# Mutating a nanobody against a YokE-like PH domain

The target was a YokE-like PH domain-containing protein from Microbispora.

Target sequence: MPLPSTVRERCRPFLDPDEVLHYLFPAYTQGANFIFAVTDRTITILHCGAFNRDRPKGVYARLPRATRIGPVNTNLDPVFRCNGMGYRVDDQYVSTILAADAEIAGAPVLPPDPEWET

Starting nanobody, numbered sequentially along the chain: QVQLQESGGGLVQAGGSLRLSCAVSGSMSNVRTLDWYRQAPGKQRELVASLDSDGDAEYADSVKGRFTITRDNAKNTVYLQMNSLKPEDTAVYYCHAIMDNVVLPHTLDFYWGQGTQVTVSS

Predicted structure:
């Protein structure tokens, strides 16, 4: 399920006014909560509150859009690594990460969702 | 090289108050959050209170209005003031810190204290 429109609106102030927001998904690492905002220009990682995981507080990192988010390891709870740090993500957002990576121009893209692998 | 040490736990009657302290050895300049967790016997460790670098505090619903997290940067110490204590507050309380890594960009370091027992008798 995509994040609610209220969460999208809370994220907008941290982006340039004419950035096009394509994907949002929450991610977690050992008590730290984040929202990944994938736009036409960047992957903007927003840090969130400890309990209010849907309320971004500020920009943690802003990466070039061409940065690959996956692969997502789904052997147990889904995890990915980004800039050397591991993140957990809910099952429902694995396909979101795959879709975002598939949009990277000129990249060889496979359908890496484990549920569809043959 | 950060170390966290809790103190101030003990036995207290229901309705009473207790103040936990967490001494932080090392610099607090790169702290992102300072947190208190608790773990009751047979239960999972749960977040109780969190204080970010802007001074914004968040609390678990079960403790809102009764617990207050604060920090004293001059003393390198985090506090948890616990008022109106209930038997269900009985747990080991842990100090926790999330810090930005000063060398590696976009990387966090996580530190735990050893815990202090709080027992609330009815």
């Amino acid at each position: 399920m995509p994040l609610p429109s209220t969460v999208r609106e809370r994220c907008r102030p941290f982006l340039d006014p004419d950035e096009v927001l394509h994907y949002l998904f929450p991610a977690y690492t050992q008590g730290a909560n984040f929202i990944f905002a994938v736009t036409d220009r960047t992957i903007t990682i927003l840090h969130c509150g400890a309990f209010n995981r849907d309320r971004p507080k500020g920009v943690y990192a802003r990466l070039p859009r061409a940065t690959r988010i996956g692969p997502v390891n789904t052997n147990l709870d889904p995890v990915f690594r980004c800039n050397g740090m591991g993140y957990r993500v809910d099952d429902q957002y694995v396909s979101t990460i795959l879709a975002a990576d598939a949009e990277i121009a000129g990249a060889p893209v496979l359908p890496p969702d484990p549920e569809w692998e043959t | 090289q950060v170390q966290l040490q809790e103190s101030g736990g003990g036995l207290v009657q229901a309705g009473g108050s207790l103040r936990l302290s967490c001494a932080v050895s090392g610099s607090m300049s790169n702290v992102r959050t300072l947190d208190w967790y608790r773990q009751a016997p047979g239960k999972q460790r749960e977040l109780v209170a969190s204080l970010d670098s802007d001074g914004d505090a968040e609390y678990a619903d079960s403790v809102k209005g009764r617990f207050t997290i604060t920090r004293d940067n001059a003393k390198n110490t985090v506090y948890l003031q616990m008022n109106s204590l209930k038997p269900e507050d009985t747990a080991v309380y842990y100090c926790h810190a999330i810090m930005d890594n000063v060398v590696l960009p976009h990387t966090l370091d996580f530190y735990w204290g050893q815990g202090t027992q709080v027992t609330v008798s009815s």

All structures and binding outcomes here came from prediction rather than measurement.

## 1. F110W

F110W was predicted to weaken binding greatly. In CDR3, F110 had packed against target loop residues T29 and Q30, but with tryptophan the complex could not be modelled reliably. The larger ring may not have fitted.

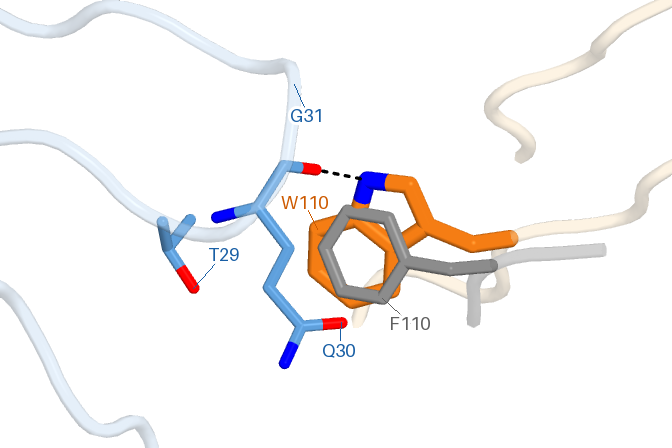
F110W beside target T29, Q30 and G31, with the old side chain gray, the new one orange and target residues blue. The close-ups each come from a single predicted structure, whose polar contacts are dashed; the text goes by what most predictions agree on, which may be fewer bonds.

## 2. I98V and T107S

Together, these CDR3 mutations were expected to hurt badly. The shorter V98 lost isoleucine's contact with target A32, while S107 kept the backbone hydrogen bond to target Y60. Despite new contacts elsewhere, binder E58 lost its hold on target G49 and its bonds to the A50 and F51 backbone. Neither mutation could be blamed individually.

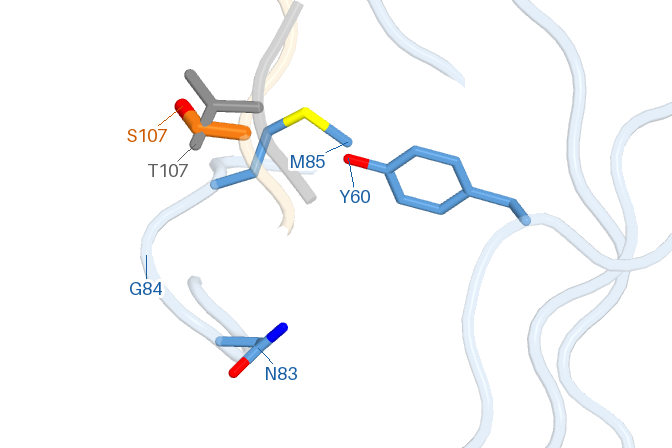
T107S near target Y60, N83, G84 and M85.

## 3. D56K and F110M

D56K with F110M was computed to be highly unfavorable. D56, in CDR2, had only grazed target K57, and the variant gave no dependable binding arrangement. Lysine may have repelled K57, or flexible methionine may have replaced the ring at 110 poorly.

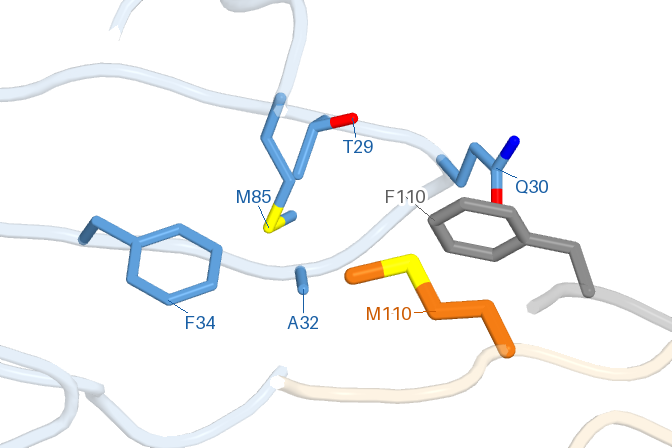
F110M with target T29, Q30, A32, F34 and M85.

## 4. E58I

For E58I, binding was predicted to weaken sharply. This CDR2 glutamate had packed along target G49 to F51, hydrogen-bonded to N52 and the A50 to N52 backbone, and formed a salt bridge with K57. Isoleucine's side chain can make none of those polar interactions, which probably explained why its placement stayed uncertain.

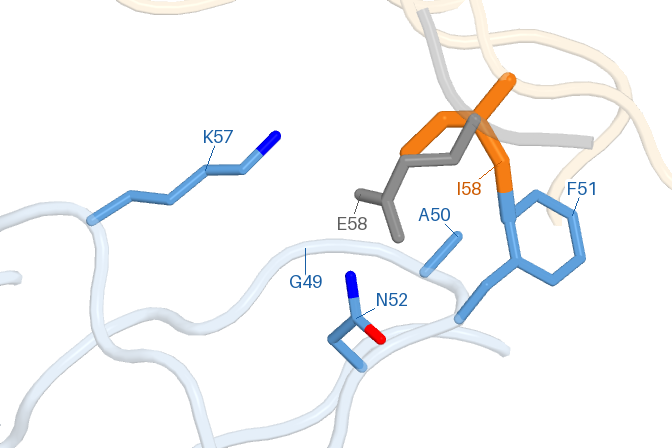
E58I facing target G49 to N52 and K57.

## 5. E58K and F110V

Combining E58K and F110V was expected to hurt severely. No convincing complex emerged. Lysine reversed the charge that had paired with target K57, and valine removed the ring resting on target T29 and Q30, so either could have been responsible.

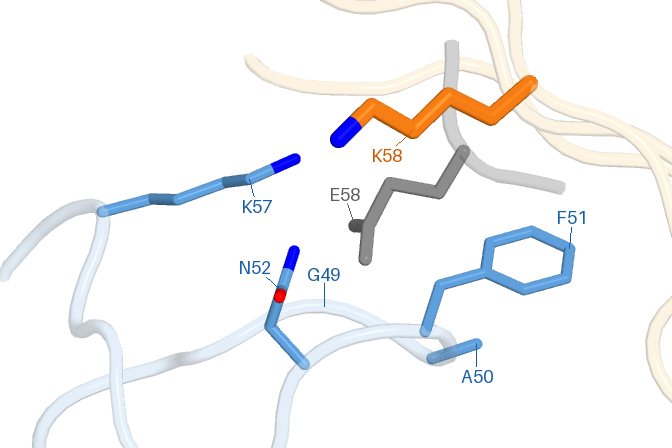
E58K beside target G49 to N52 and K57.

## 6. L108T and F110Y

The CDR3 pair L108T and F110Y was computed to be strongly unfavorable. L108 had nestled against target F34, Y60 and M85, a largely hydrophobic patch that smaller, polar threonine would probably fill poorly. Tyrosine also added a hydroxyl at 110, and without a trustworthy model the effects could not be separated.

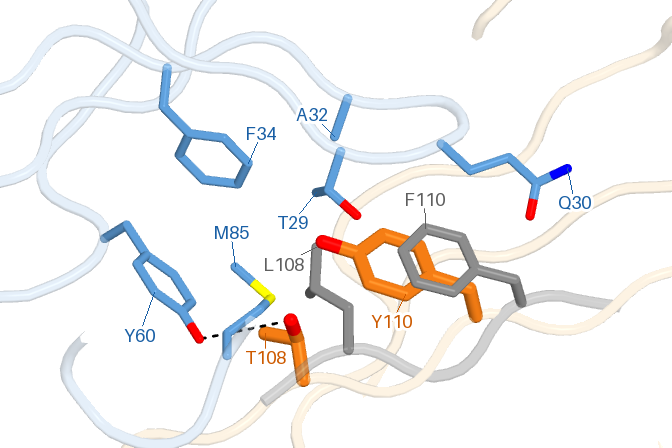
L108T and F110Y among target T29, Q30, A32, F34, Y60 and M85.

## 7. R32I and L108D

R32I plus L108D was predicted to weaken binding drastically. R32, in CDR1, had leaned on target Y60, and the new contacts could not be established. Burying aspartate's charge in leucine's hydrophobic site was a plausible cause, although R32I may have contributed.

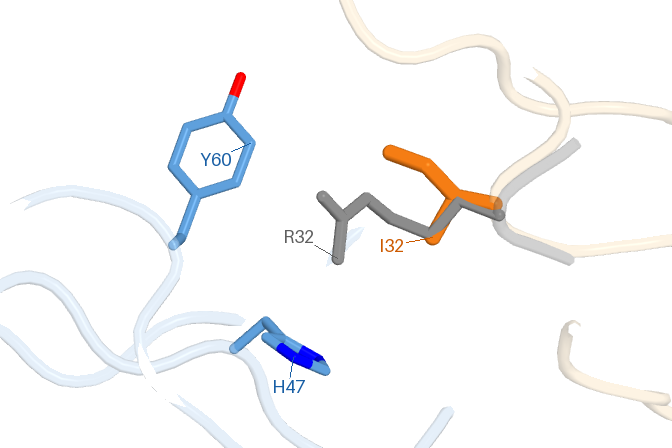
R32I overlaid on the earlier design's pose, near target H47 and Y60.

## 8. T107A

T107A was expected to hurt. The bond to target Y60 survived, since it used the binder's backbone, but binder E58 lost contact with target G49 and the N52 backbone. Threonine's side chain may have helped position the binder, though the contacts did not show how.

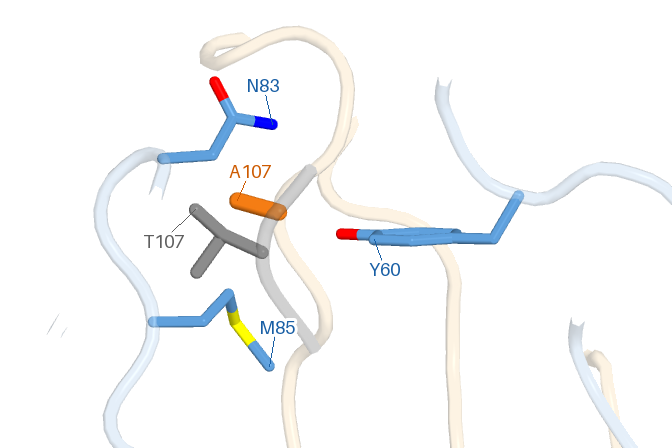
T107A near target Y60, N83 and M85.

## 9. L108V

On its own, L108V was computed to be very unfavorable. Valine is hydrophobic too, yet leucine's packing on target F34, Y60 and M85 gave way to an unreliable model. The patch apparently required reach and shape as well as nonpolar character.

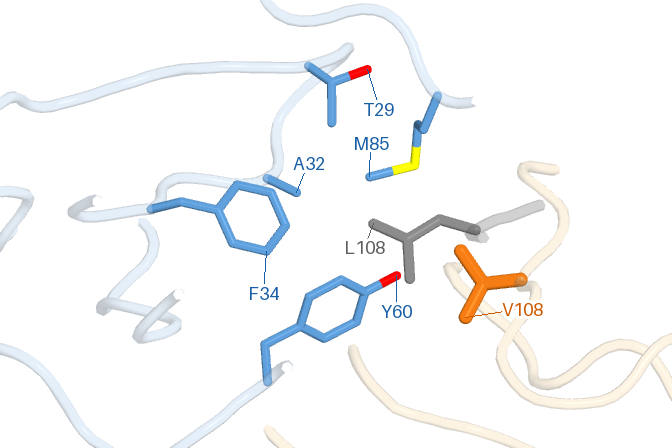
L108V overlaid on the earlier design's pose, with target T29, A32, F34, Y60 and M85.

## 10. D56E and E58Q

With D56E and E58Q in CDR2, binding was predicted to weaken markedly. The longer E56 gained a salt bridge to target K57, but neutral Q58 kept only its packing on target F51. The new bridge and added packing elsewhere seemingly could not replace glutamate's hydrogen bonds to that loop.

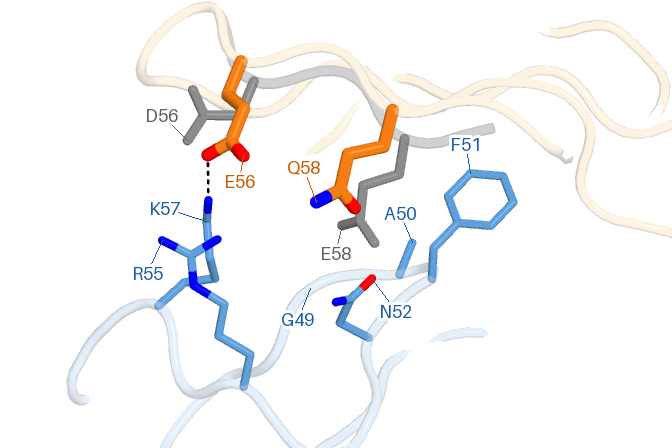
E58Q and D56E with target G49 to N52, R55 and K57.

## 11. T33A

T33A was expected to help, and the variant became the running best. Neither threonine nor alanine at this CDR1 position touched the target consistently, so the contacts left the gain unexplained. An effect on the loop's shape was one possibility.

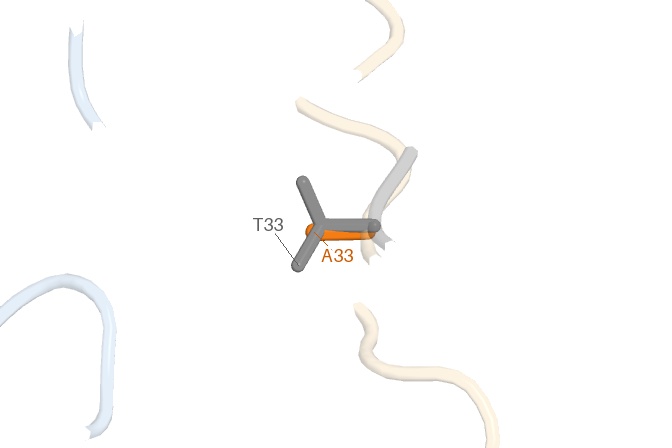
T33A, with no target residue close enough to be drawn.

## 12. D100H

Added to the T33A design, D100H was computed to be unfavorable. Both residues at this CDR3 position merely brushed target Y60. However, binder R32 and H106 stopped packing on Y60, and H106 traded target A61 for N83, while binder T107 met target G84. The loop seemed to have shifted to a poorer fit.

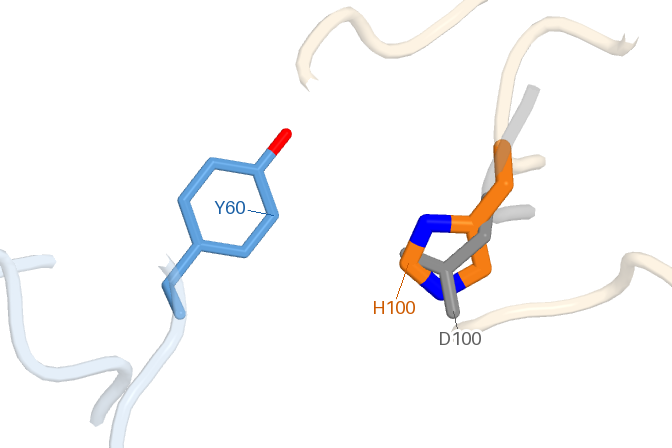
D100H beside target Y60.

## 13. R32H and D52E

R32H with D52E was predicted to leave binding about the same, and neither was kept. H32 only skimmed target H47 and Y60, where arginine had packed on Y60. In CDR2, E52 retained the salt bridge to target K57 and added packing, while binder D54 and D56 also paired with K57. These gains may have been offset by the looser contact at 32 and binder E58's lost bond to the target N52 backbone.

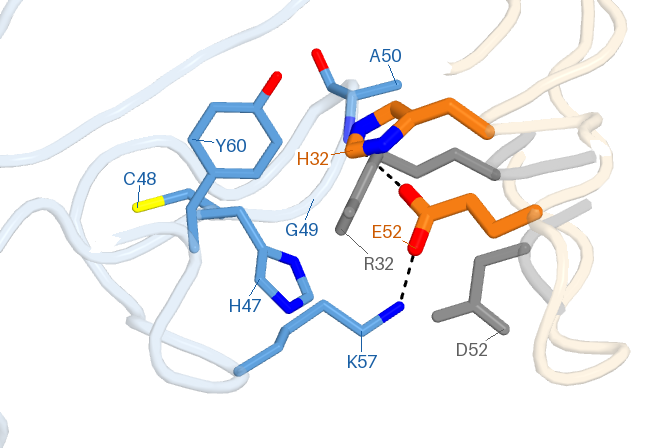
D52E and R32H with target H47 to A50, K57 and Y60.

## 14. R32F and L34M

The CDR1 mutations R32F and L34M were predicted to strengthen binding, and both joined T33A in the running best. Whereas arginine had packed only on target Y60, phenylalanine also reached target F34 and H47. Binder position 34 made no lasting contact before or after. A nonpolar ring among aromatic neighbors was the likelier explanation, though neither mutation was tested alone.

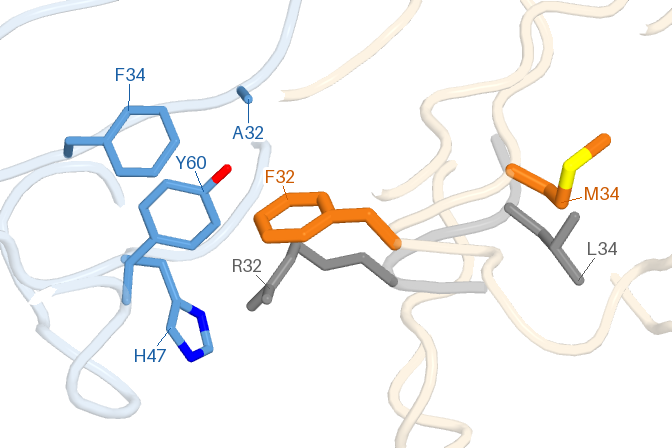
R32F and L34M with target A32, F34, H47 and Y60.

## 15. L104I and T107S

In CDR3, L104I with T107S was computed to be favorable, so both were carried forward. I104 lightly touched target N83, where leucine had made no stable contact. S107 preserved threonine's bonds to target Y60 and the N83 backbone. Binder E58 gained packing on target A50, and framework W112 hydrogen-bonded to target Q30, suggesting a subtle repositioning. T107S had also been part of variant 2, so its value may have depended on the accompanying mutations.

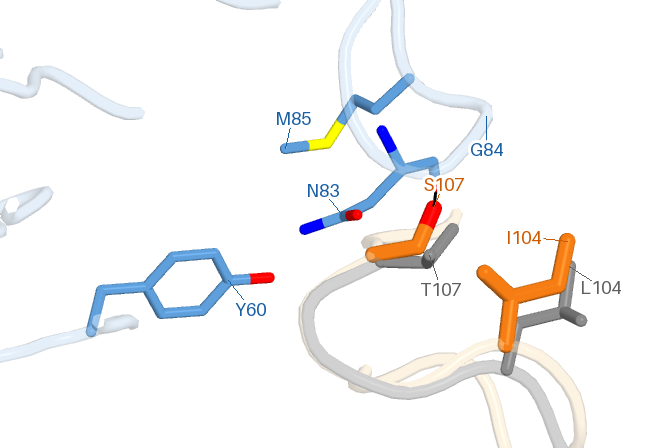
T107S and L104I near target Y60, N83, G84 and M85.

## 16. H106G and S107A

H106G and S107A were expected to hurt the new running best considerably. Glycine lost histidine's packing on target Y60 and A61 and its bond to the Y60 backbone, while alanine lost the bond to the target N83 backbone. Both still bonded to Y60 through their own backbones, which apparently was not enough. The binder's E58 and W112 also lost bonds, to the target N52 backbone and Q30 respectively.

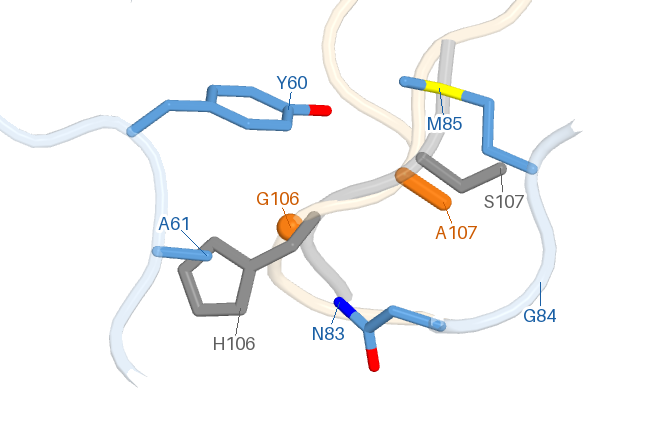
H106G and S107A with target Y60, A61, N83, G84 and M85.

## 17. F32Y and H106G

F32Y alongside H106G was predicted to weaken binding. Tyrosine gained a hydrogen bond to target H47 but gave up packing on target F34. G106 made only glancing contacts, and although binder P105 bonded to target N83, binder I98, S107 and W112 each lost an interaction. Removing histidine may again have loosened CDR3, but the tyrosine's share remained unknown.

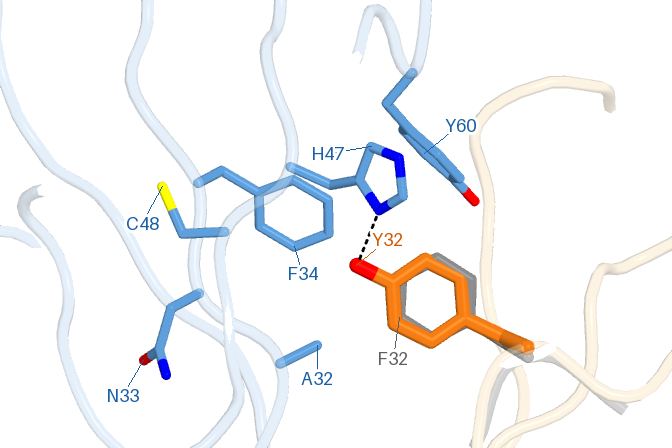
F32Y with target A32, N33, F34, H47, C48 and Y60.

## The resulting design

Variant 15 was the overall best, carrying R32F, T33A, L34M, L104I and T107S. It was predicted to bind far more strongly than the starting nanobody, with a confidently modelled interface.

Final sequence: QVQLQESGGGLVQAGGSLRLSCAVSGSMSNVFAMDWYRQAPGKQRELVASLDSDGDAEYADSVKGRFTITRDNAKNTVYLQMNSLKPEDTAVYYCHAIMDNVVIPHSLDFYWGQGTQVTVSS

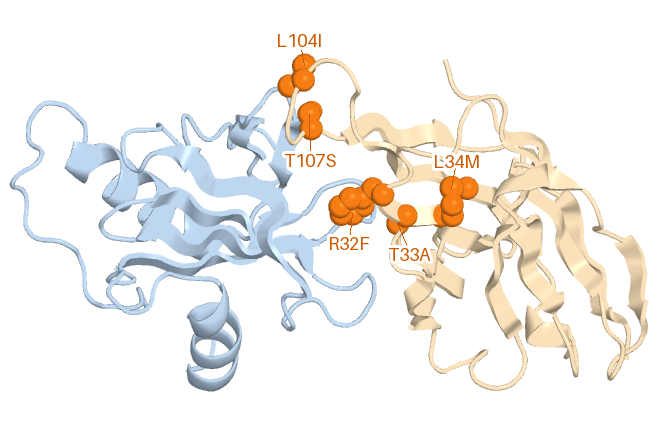
The final complex, with the target pale blue, the binder pale orange and side chains that differ from the start as orange spheres.

## What the predictions favor against this target

The predictions favored glutamate at binder position 58, hydrogen-bonding to the target's A50 to N52 loop, with an acidic residue at binder 52 pairing with target K57. Framework L47 and A60 packed on target F51 alongside.

On the target's aromatic patch, they favored leucine at binder 108 against F34, Y60 and M85, and phenylalanine at binder 32 against F34, H47 and Y60. In CDR3, histidine at 106 suited target Y60 and A61, a small hydroxyl side chain at 107 suited the N83 backbone, and isoleucine at 98 and phenylalanine at 110 lined the target's T29 to G31 loop. Alanine at binder 33 was preferred for reasons the contacts did not reveal.

The clearest things to avoid were removing the charge at binder 58, shortening L108, enlarging F110, trimming 107 to alanine and placing histidine at 100. Glycine at 106, polar residues at 108 and other replacements at 110 also looked unfavorable, though they were tested only in combination.